Mutating a minibinder against quinol monooxygenase YgiN

The target is quinol monooxygenase YgiN from Marinomonas.

Target sequence: MIHVIATIDAKPDCKQAILTELLAIRPEVLLEDGCLEYTPLALRPNTLGMEVTNHPNRLTLVEKWASEEHLKRHLETEHFLRYKAATEGLVEAVSINVFEPLA

Starting binder sequence: RRLAEEYIPLFPDTPEGRAMRPLFRVLARMEKFLEEENAEEALQFVLIGPGHIAKVEAIGYAPEYVELARRFFEELSRRVEALRARNAAQ

Predicted structure:
């Protein structure tokens, strides 16, 4: 099992359009073999700490895949490629980090 | 009764058997989101379920499992609708 944290930095005023495209393919992603989690997240205000870094154009996506091979197949799916094509002009930067669970 | 996820390993690694797996994953996702009381997530699978049933039905493989999946889908869809109605009343 692997965890993925993706950060998607949108161009100005493009975050909602990217989220719309991501949500459109998410049911298909959740049907992929080995997909255990595929969740876009928004920064939530809270009272727990004083150290909050706000990135107003950023979407955070947390994923779980049964293996790196399943993730590789996901990146080749028609629906993911459709998503990439639809959002290419909307995205400033993408960072994808793959993690091994330590517990 | 088995959870929908428990049926997925029963289908062979052939083109026809692999085609059954997405249909049973629709059902498994509906079960999961119903358990989590997440009506909006579950609804997404209600919306795409008929297309997945039709796709597998057209293949003609294992019609008893297609009928089982249809009965699951109808039951789970009713539960999603009931959950949505409860949430809207609150």
């Amino acid at each position: 099992m692997i965890h993925v944290i993706a950060t998607i930095d949108a161009k100005p005023d493009c975050k909602q359009a990217i989220l719309t495209e991501l949500l459109a393919i998410r049911p298909e992603v959740l049907l992929e073999d080995g997909c255990l989690e595929y969740t876009p997240l928004a920064l939530r205000p809270n009272t727990l700490g004083m150290e909050v870094t706000n990135h107003p154009n950023r979407l955070t996506l947390v994923e779980k895949w049964a293996s790196e091979e399943h993730l590789k197949r996901h990146l080749e799916t028609e629906h993911f490629l459709r998503y990439k094509a639809a959002t290419e002009g909307l995205v400033e930067a993408v960072s994808i980090n793959v993690f091994e669970p330590l517990a | 009764r088995r959870l929908a996820e428990e049926y997925i390993p029963l289908f062979p690694d052939t083109p026809e058997g692999r085609a059954m797996r997405p249909l049973f994953r629709v059902l498994a996702r509906m079960e999961k989101f119903l358990e989590e009381e997440n009506a909006e997530e579950a609804l997404q699978f209600v919306l795409i379920g008929p297309g997945h049933i039709a796709k597998v039905e057209a293949i003609g493989y294992a019609p008893e499992y297609v009928e089982l999946a249809r009965r699951f889908f109808e039951e789970l869809s009713r539960r999603v609708e009931a959950l949505r109605a409860r949430n809207a009343a609150q």

All structures and outcomes here are computed predictions, and none has been tested at the bench.

The first trial puts lysine in place of the binder's Arg29, in helix 2, and isoleucine in place of its Glu41, in helix 3. The pair is likely a major setback. In the starting design, Arg29 hydrogen-bonds to the backbone of the target's Leu30 and Cys35 and rests against Leu30, while Glu41 forms a salt bridge with the target's Arg26. Lysine offers fewer hydrogen-bond donors, and isoleucine has no charge. The variant cannot be placed reliably on the target, so the starting sequence remains the working design, the one each new trial builds on and is compared with.

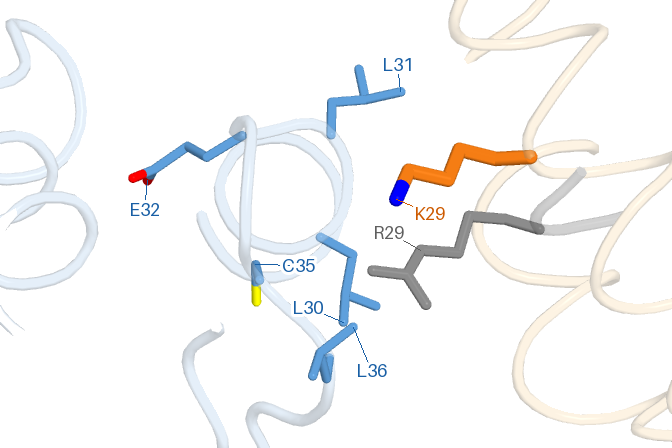
Lysine in place of binder Arg29 near target Leu30, Leu31 and Cys35, with the old side chain gray, the new one orange and target residues blue. Each close-up shows one of several predicted models, with close polar atoms joined by dashes; a bond that most other predictions lack is treated as absent in the text.

The next trial gives the binder lysine in place of Pro22, tyrosine in place of Arg29 and glutamate in place of Arg71. The predicted effect is favorable for binding. Tyr29 gives up the hydrogen bond to the target's Cys35, keeps the one to Leu30 and lies against both Leu30 and Leu31, a plausible use of an aromatic ring. Lys22, in helix 2, only grazes the target's Leu31, as proline did, and position 71 in helix 4 has no lasting contact either way. No single mutation can take the credit, and all three enter the working design.

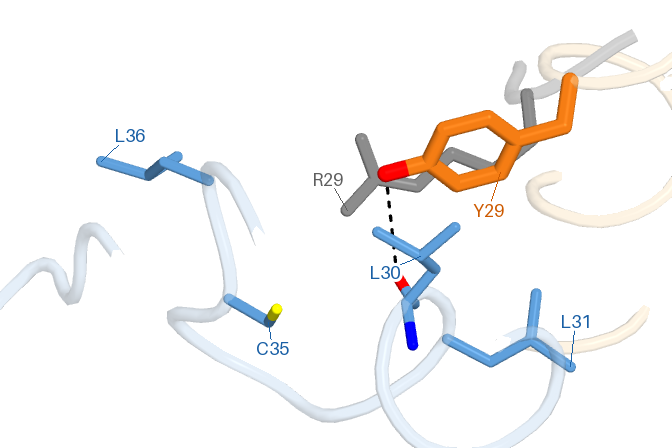
Tyrosine in place of binder Arg29, with target Leu30, Leu31 and Cys35.

Within the binder's helix 3, phenylalanine in place of Gln44 with aspartate in place of His52 is predicted to lower affinity sharply. Gln44 sits against the target's Pro27, while His52 touches Leu31 and hydrogen-bonds to Glu28. The variant has no dependable bound arrangement. The ring may crowd Pro27, or the aspartate may repel Glu28, but this trial cannot separate the two.

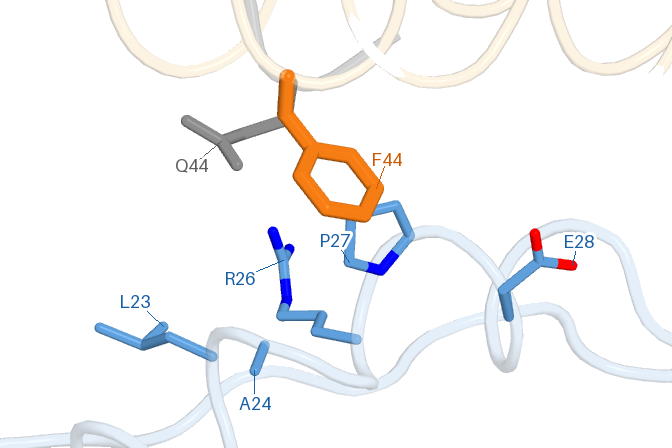
Phenylalanine in place of binder Gln44, overlaid on the working design's pose near target Arg26, Pro27 and Glu28.

Glutamate in place of the binder's Leu68 is likely a wash. Neither side chain at this helix 4 position keeps in touch with the target, which may be why such a large chemical change matters so little. The working design retains leucine.

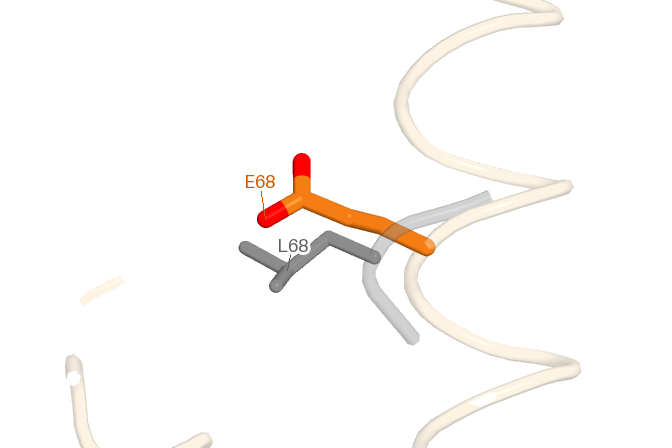
Glutamate in place of binder Leu68, with no target residue close enough to show.

Three binder mutations come together next: tyrosine in place of Lys22, methionine in place of Ile48 and glutamate in place of His52. Their predicted effect on binding is strongly unfavorable. In the working design, Lys22 brushes the target's Leu31, Ile48 in helix 3 leans on Pro27, and His52 bonds to Glu28. The variant finds no convincing position on the target. Once again an acid replaces the partner of Glu28, so repulsion is a reasonable suspicion, though the other mutations could be responsible.

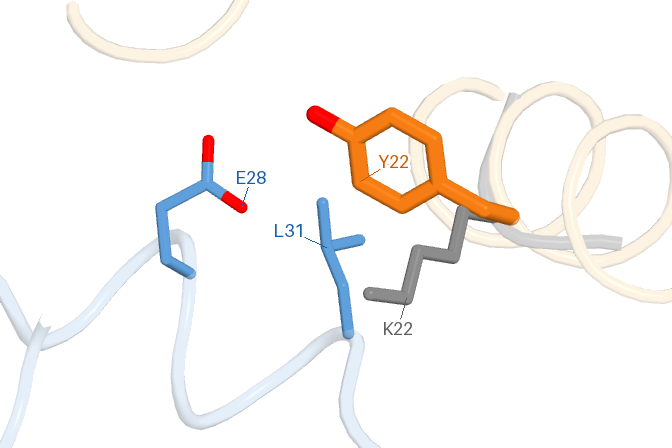
Tyrosine in place of binder Lys22, overlaid on the working design's pose beside target Glu28 and Leu31.

Returning the binder to proline in place of Lys22 and arginine in place of Tyr29 is expected to weaken binding greatly. Arg29 recovers its hydrogen bond to the target's Cys35 but lacks tyrosine's contact with Leu31, and the binder's Ile48 comes away from Pro27. Pro22 still only skims Leu31. Since Glu71 is present throughout, the earlier gain seems to depend on Lys22, Tyr29 or both, and they stay.

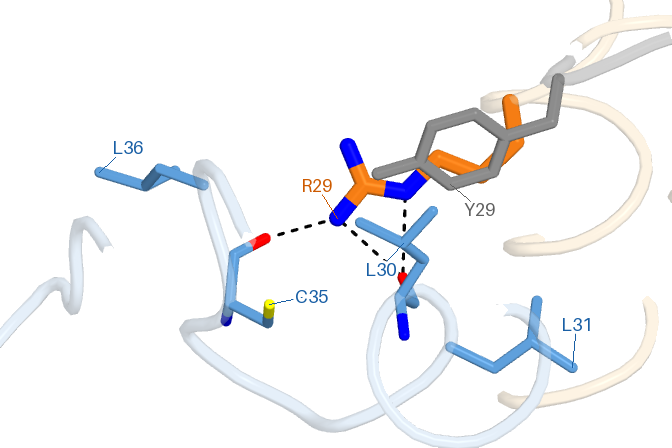
Arginine in place of binder Tyr29, with target Leu30, Leu31 and Cys35.

Arginine in place of the binder's Phe45 is likely a severe setback. From helix 3, the phenylalanine ring covers the target's Pro27, Leu30 and Leu31, a nonpolar patch on a helix. With arginine, no trustworthy complex emerges. Burying a charge there would probably cost it its surrounding water without offering a partner in return.

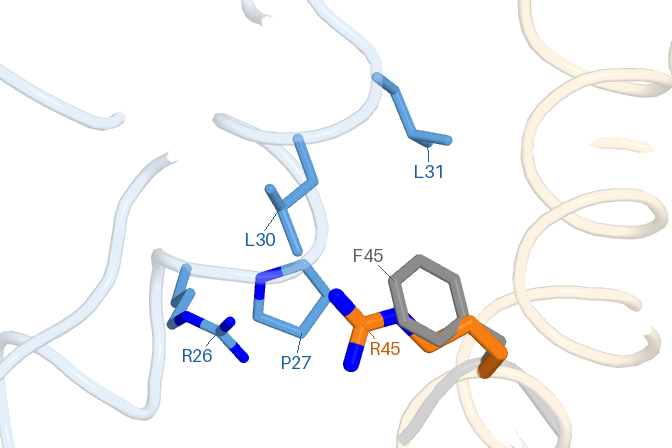
Arginine in place of binder Phe45, overlaid on the working design's pose among target Arg26, Pro27, Leu30 and Leu31.

For glutamine in place of the binder's Arg25 with arginine in place of its Glu41, the computed effect on binding is very unfavorable. Arg25, in helix 2, lies along the target's Leu31, hydrogen-bonds to its backbone and forms a salt bridge with Asp33 in the adjoining loop. The shorter, neutral glutamine hardly reaches Leu31. Meanwhile, Arg41 puts a positive charge beside the target's Arg26, turning an attraction into a likely repulsion, and the binder's His52 slips off Leu31. Either mutation could account for much of the loss.

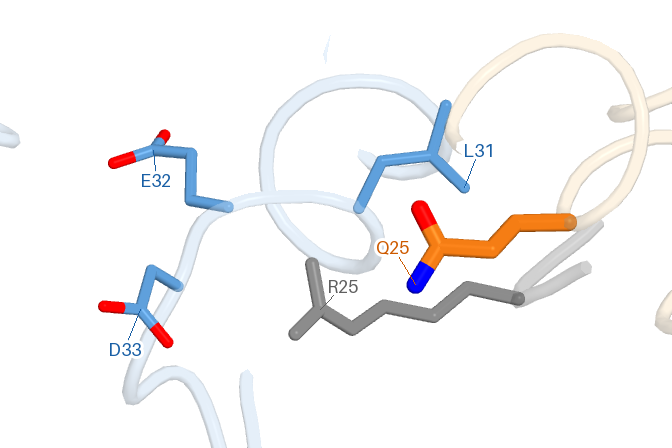
Glutamine in place of binder Arg25, with target Leu31, Glu32 and Asp33.

Within the binder, alanine in place of Val56 is predicted to increase affinity. Neither residue at this helix 3 position makes steady contact with the target, so the contacts do not explain the gain. Alanine generally suits a helix better than the branched valine does, which might contribute. Ala56 joins the working design.

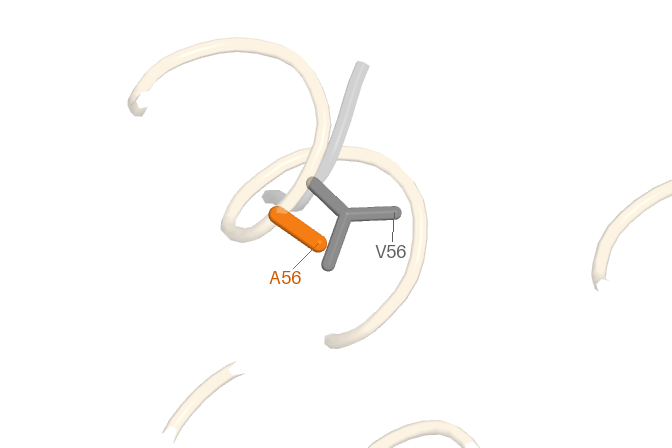
Alanine in place of binder Val56, with no target residue within drawing range.

Leucine in place of the binder's Phe45 is likely a large step backward. Where the ring spanned the target's Pro27, Leu30 and Leu31, leucine manages only a glancing touch on Leu31. Read alongside the arginine result, this suggests that the patch needs a broad nonpolar surface, and that being hydrophobic is not enough.

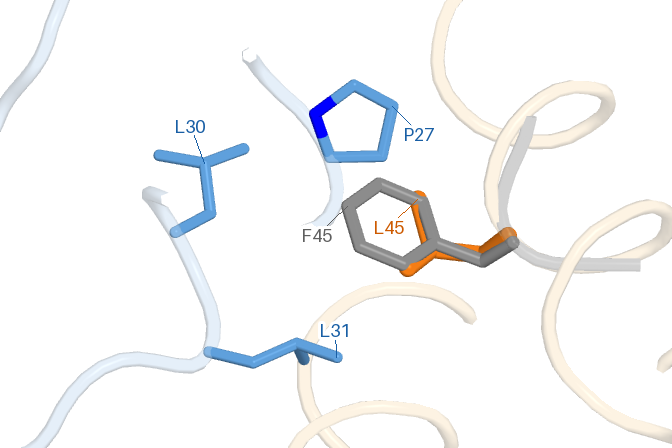
Leucine in place of binder Phe45, with target Pro27, Leu30 and Leu31.

The binder's helix 4 next receives tryptophan in place of Phe72 and aspartate in place of Asn87. The predicted effect on binding is favorable. Neither position engages the target before or after, although the binder's Arg21, in helix 2, now settles against the target's Asp33. An indirect adjustment of the helices is possible, but the contacts do not reveal how it would arise or which mutation matters. Both are carried forward.

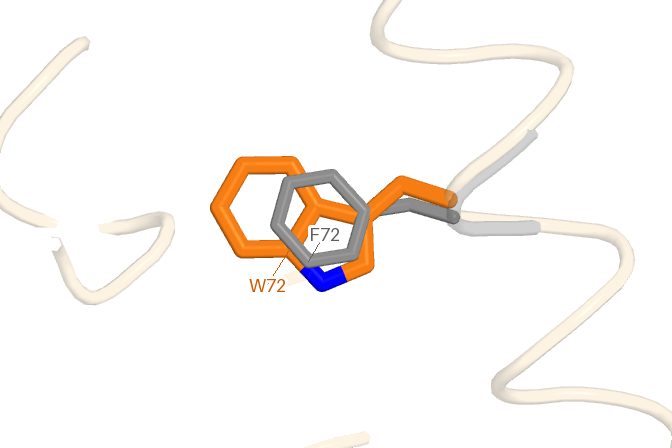
Tryptophan in place of binder Phe72, with no target residue near enough to appear.

Methionine in place of the binder's Arg25 is expected to reduce affinity. It preserves packing against the target's Leu31 but can supply neither the backbone hydrogen bond nor the salt bridge to Asp33. A salt bridge between the binder's Asp13, in a loop, and the target's Arg73 also disappears. Like-charge pairings of binder Asp13 with target Asp33 and binder Arg18 with target Arg73 go too, evidently without making up the loss. Arginine's charged tip appears to matter here.

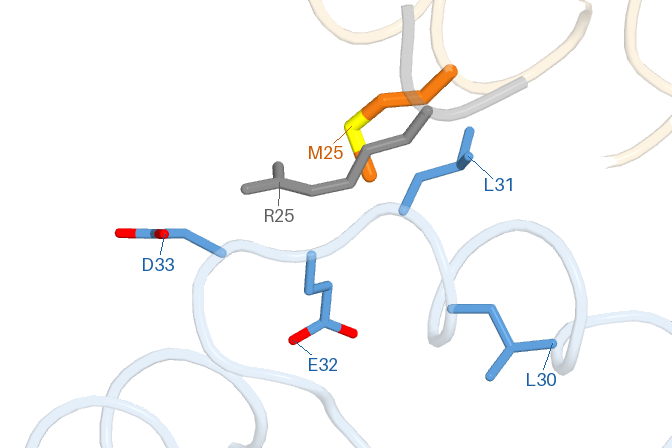
Methionine in place of binder Arg25, with target Leu30, Leu31 and Asp33.

Arginine in place of the binder's Lys22 with tyrosine in place of its Arg25 is likely a serious setback. Lys22 by now rests properly against the target's Leu31, whereas both new side chains only graze it. Position 25 loses its hydrogen bond and salt bridge, and the binder also loses the Asp13 bridge to the target's Arg73 and the packing of Arg21 on Asp33. The blame cannot be divided, but every replacement for Arg25 has sacrificed the same polar interactions.

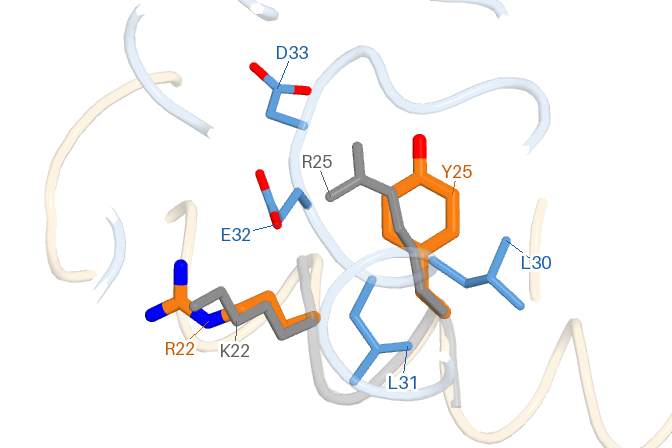
Tyrosine in place of binder Arg25 and arginine in place of Lys22, with target Leu30, Leu31 and Asp33.

With histidine in place of the binder's Ile48, the modelled effect on binding is unfavorable. Isoleucine lies against the target's Pro27 and Leu31. Histidine keeps Pro27 and gains packing and a hydrogen bond with Glu28, but it leaves Leu31, and the binder's Arg21 stops packing against Asp33. A new hydrogen bond, which must compete with water, apparently does not repay the lost nonpolar contact.

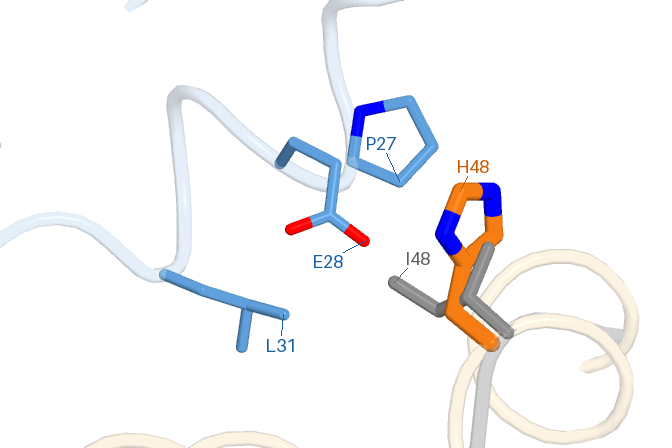
Histidine in place of binder Ile48, with target Pro27, Glu28 and Leu31.

Within the binder, isoleucine in place of Glu41, this time alone, is predicted to cut affinity steeply. The salt bridge to the target's Arg26 vanishes, isoleucine makes no lasting contact of its own, and the binder's Arg21 loses its packing on Asp33. This isolates a mutation from the first trial, albeit in a later design, and suggests that the negative charge facing Arg26 is important.

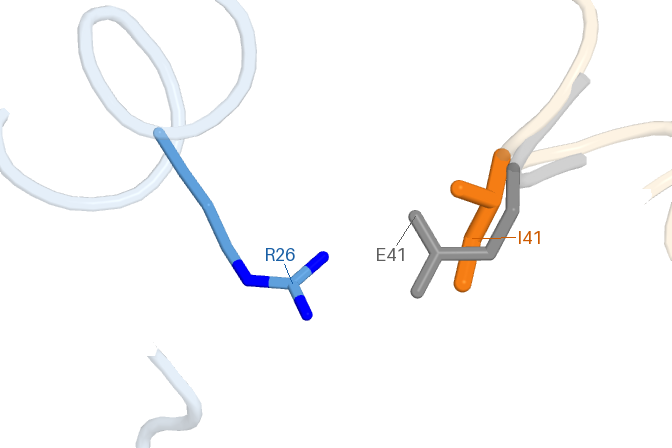
Isoleucine in place of binder Glu41, with target Arg26.

Leucine in place of the binder's Arg21 is likely a setback. Arginine both rests against the target's Asp33 and forms a salt bridge with it, while leucine has no steady contact. The binder's Asp13 also parts from the target's Arg73, and its Lys22 no longer packs against Leu31. A nonpolar side chain seems a poor match for this acidic loop.

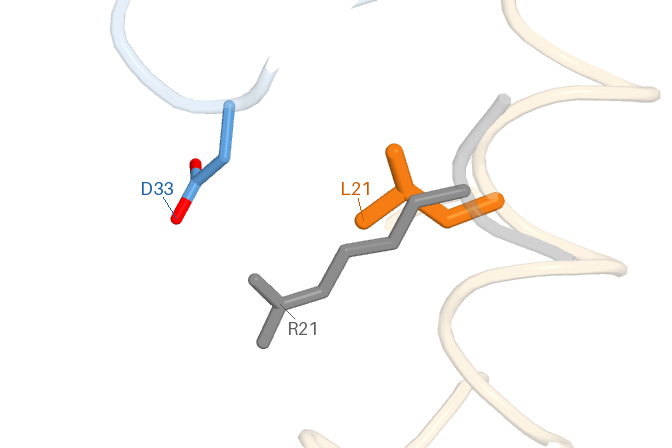
Leucine in place of binder Arg21, with target Asp33.

Phenylalanine in place of the binder's Arg21 also has an unfavorable predicted effect on binding. The ring does lie against the target's Asp33, and the binder's Arg25 gains a hydrogen bond to the backbone of Leu30. Yet the salt bridge from position 21 is gone, as is the one from the binder's Asp13 to the target's Arg73. Leucine shares both losses, which points to charge pairing as more valuable than contact alone.

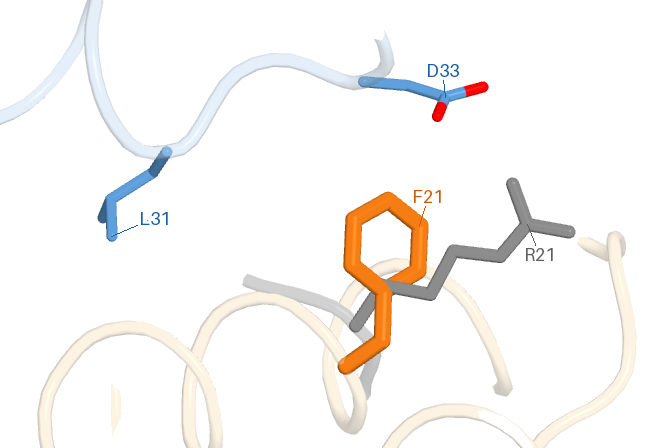
Phenylalanine in place of binder Arg21, with target Leu31 and Asp33.

The best design overall is therefore the working design carrying Lys22, Tyr29, Ala56, Glu71, Trp72 and Asp87. It is predicted to bind far better than the starting design, with a confidently modelled interface.

Final binder sequence: RRLAEEYIPLFPDTPEGRAMRKLFRVLAYMEKFLEEENAEEALQFVLIGPGHIAKAEAIGYAPEYVELAREWFEELSRRVEALRARDAAQ

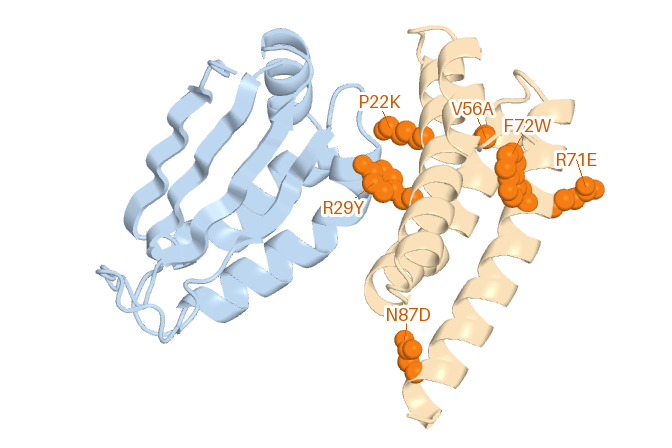
The whole final complex, with the target pale blue, the binder pale orange and side chains that differ from the start as orange spheres.

For this target, the predictions favor a binder that covers the nonpolar patch of Pro27, Leu30 and Leu31 and matches the charges around it. On the binder, that means a broad ring at Phe45 and a nonpolar side chain at Ile48, with Val26 and Gln44 adding contacts. Lys22 and Tyr29 are favored as a pair. Around the patch, the binder's Glu41 should face the target's Arg26, and its Arg21 and Arg25 should meet Asp33, with Arg25 also bonding to the backbone of Leu31. The binder's His52 bonds to the target's Glu28, and its Asp13 pairs with Arg73, though neither was mutated alone.

The predictions argue against shrinking or charging the binder's position 45, putting histidine at 48, and removing the charge at 21, 25 or 41. More tentatively, they also discourage an acid at 52. Positions away from the interface remain worth exploring, since Ala56 and the pairing of Trp72 with Asp87 improve predicted binding without steady contact with the target.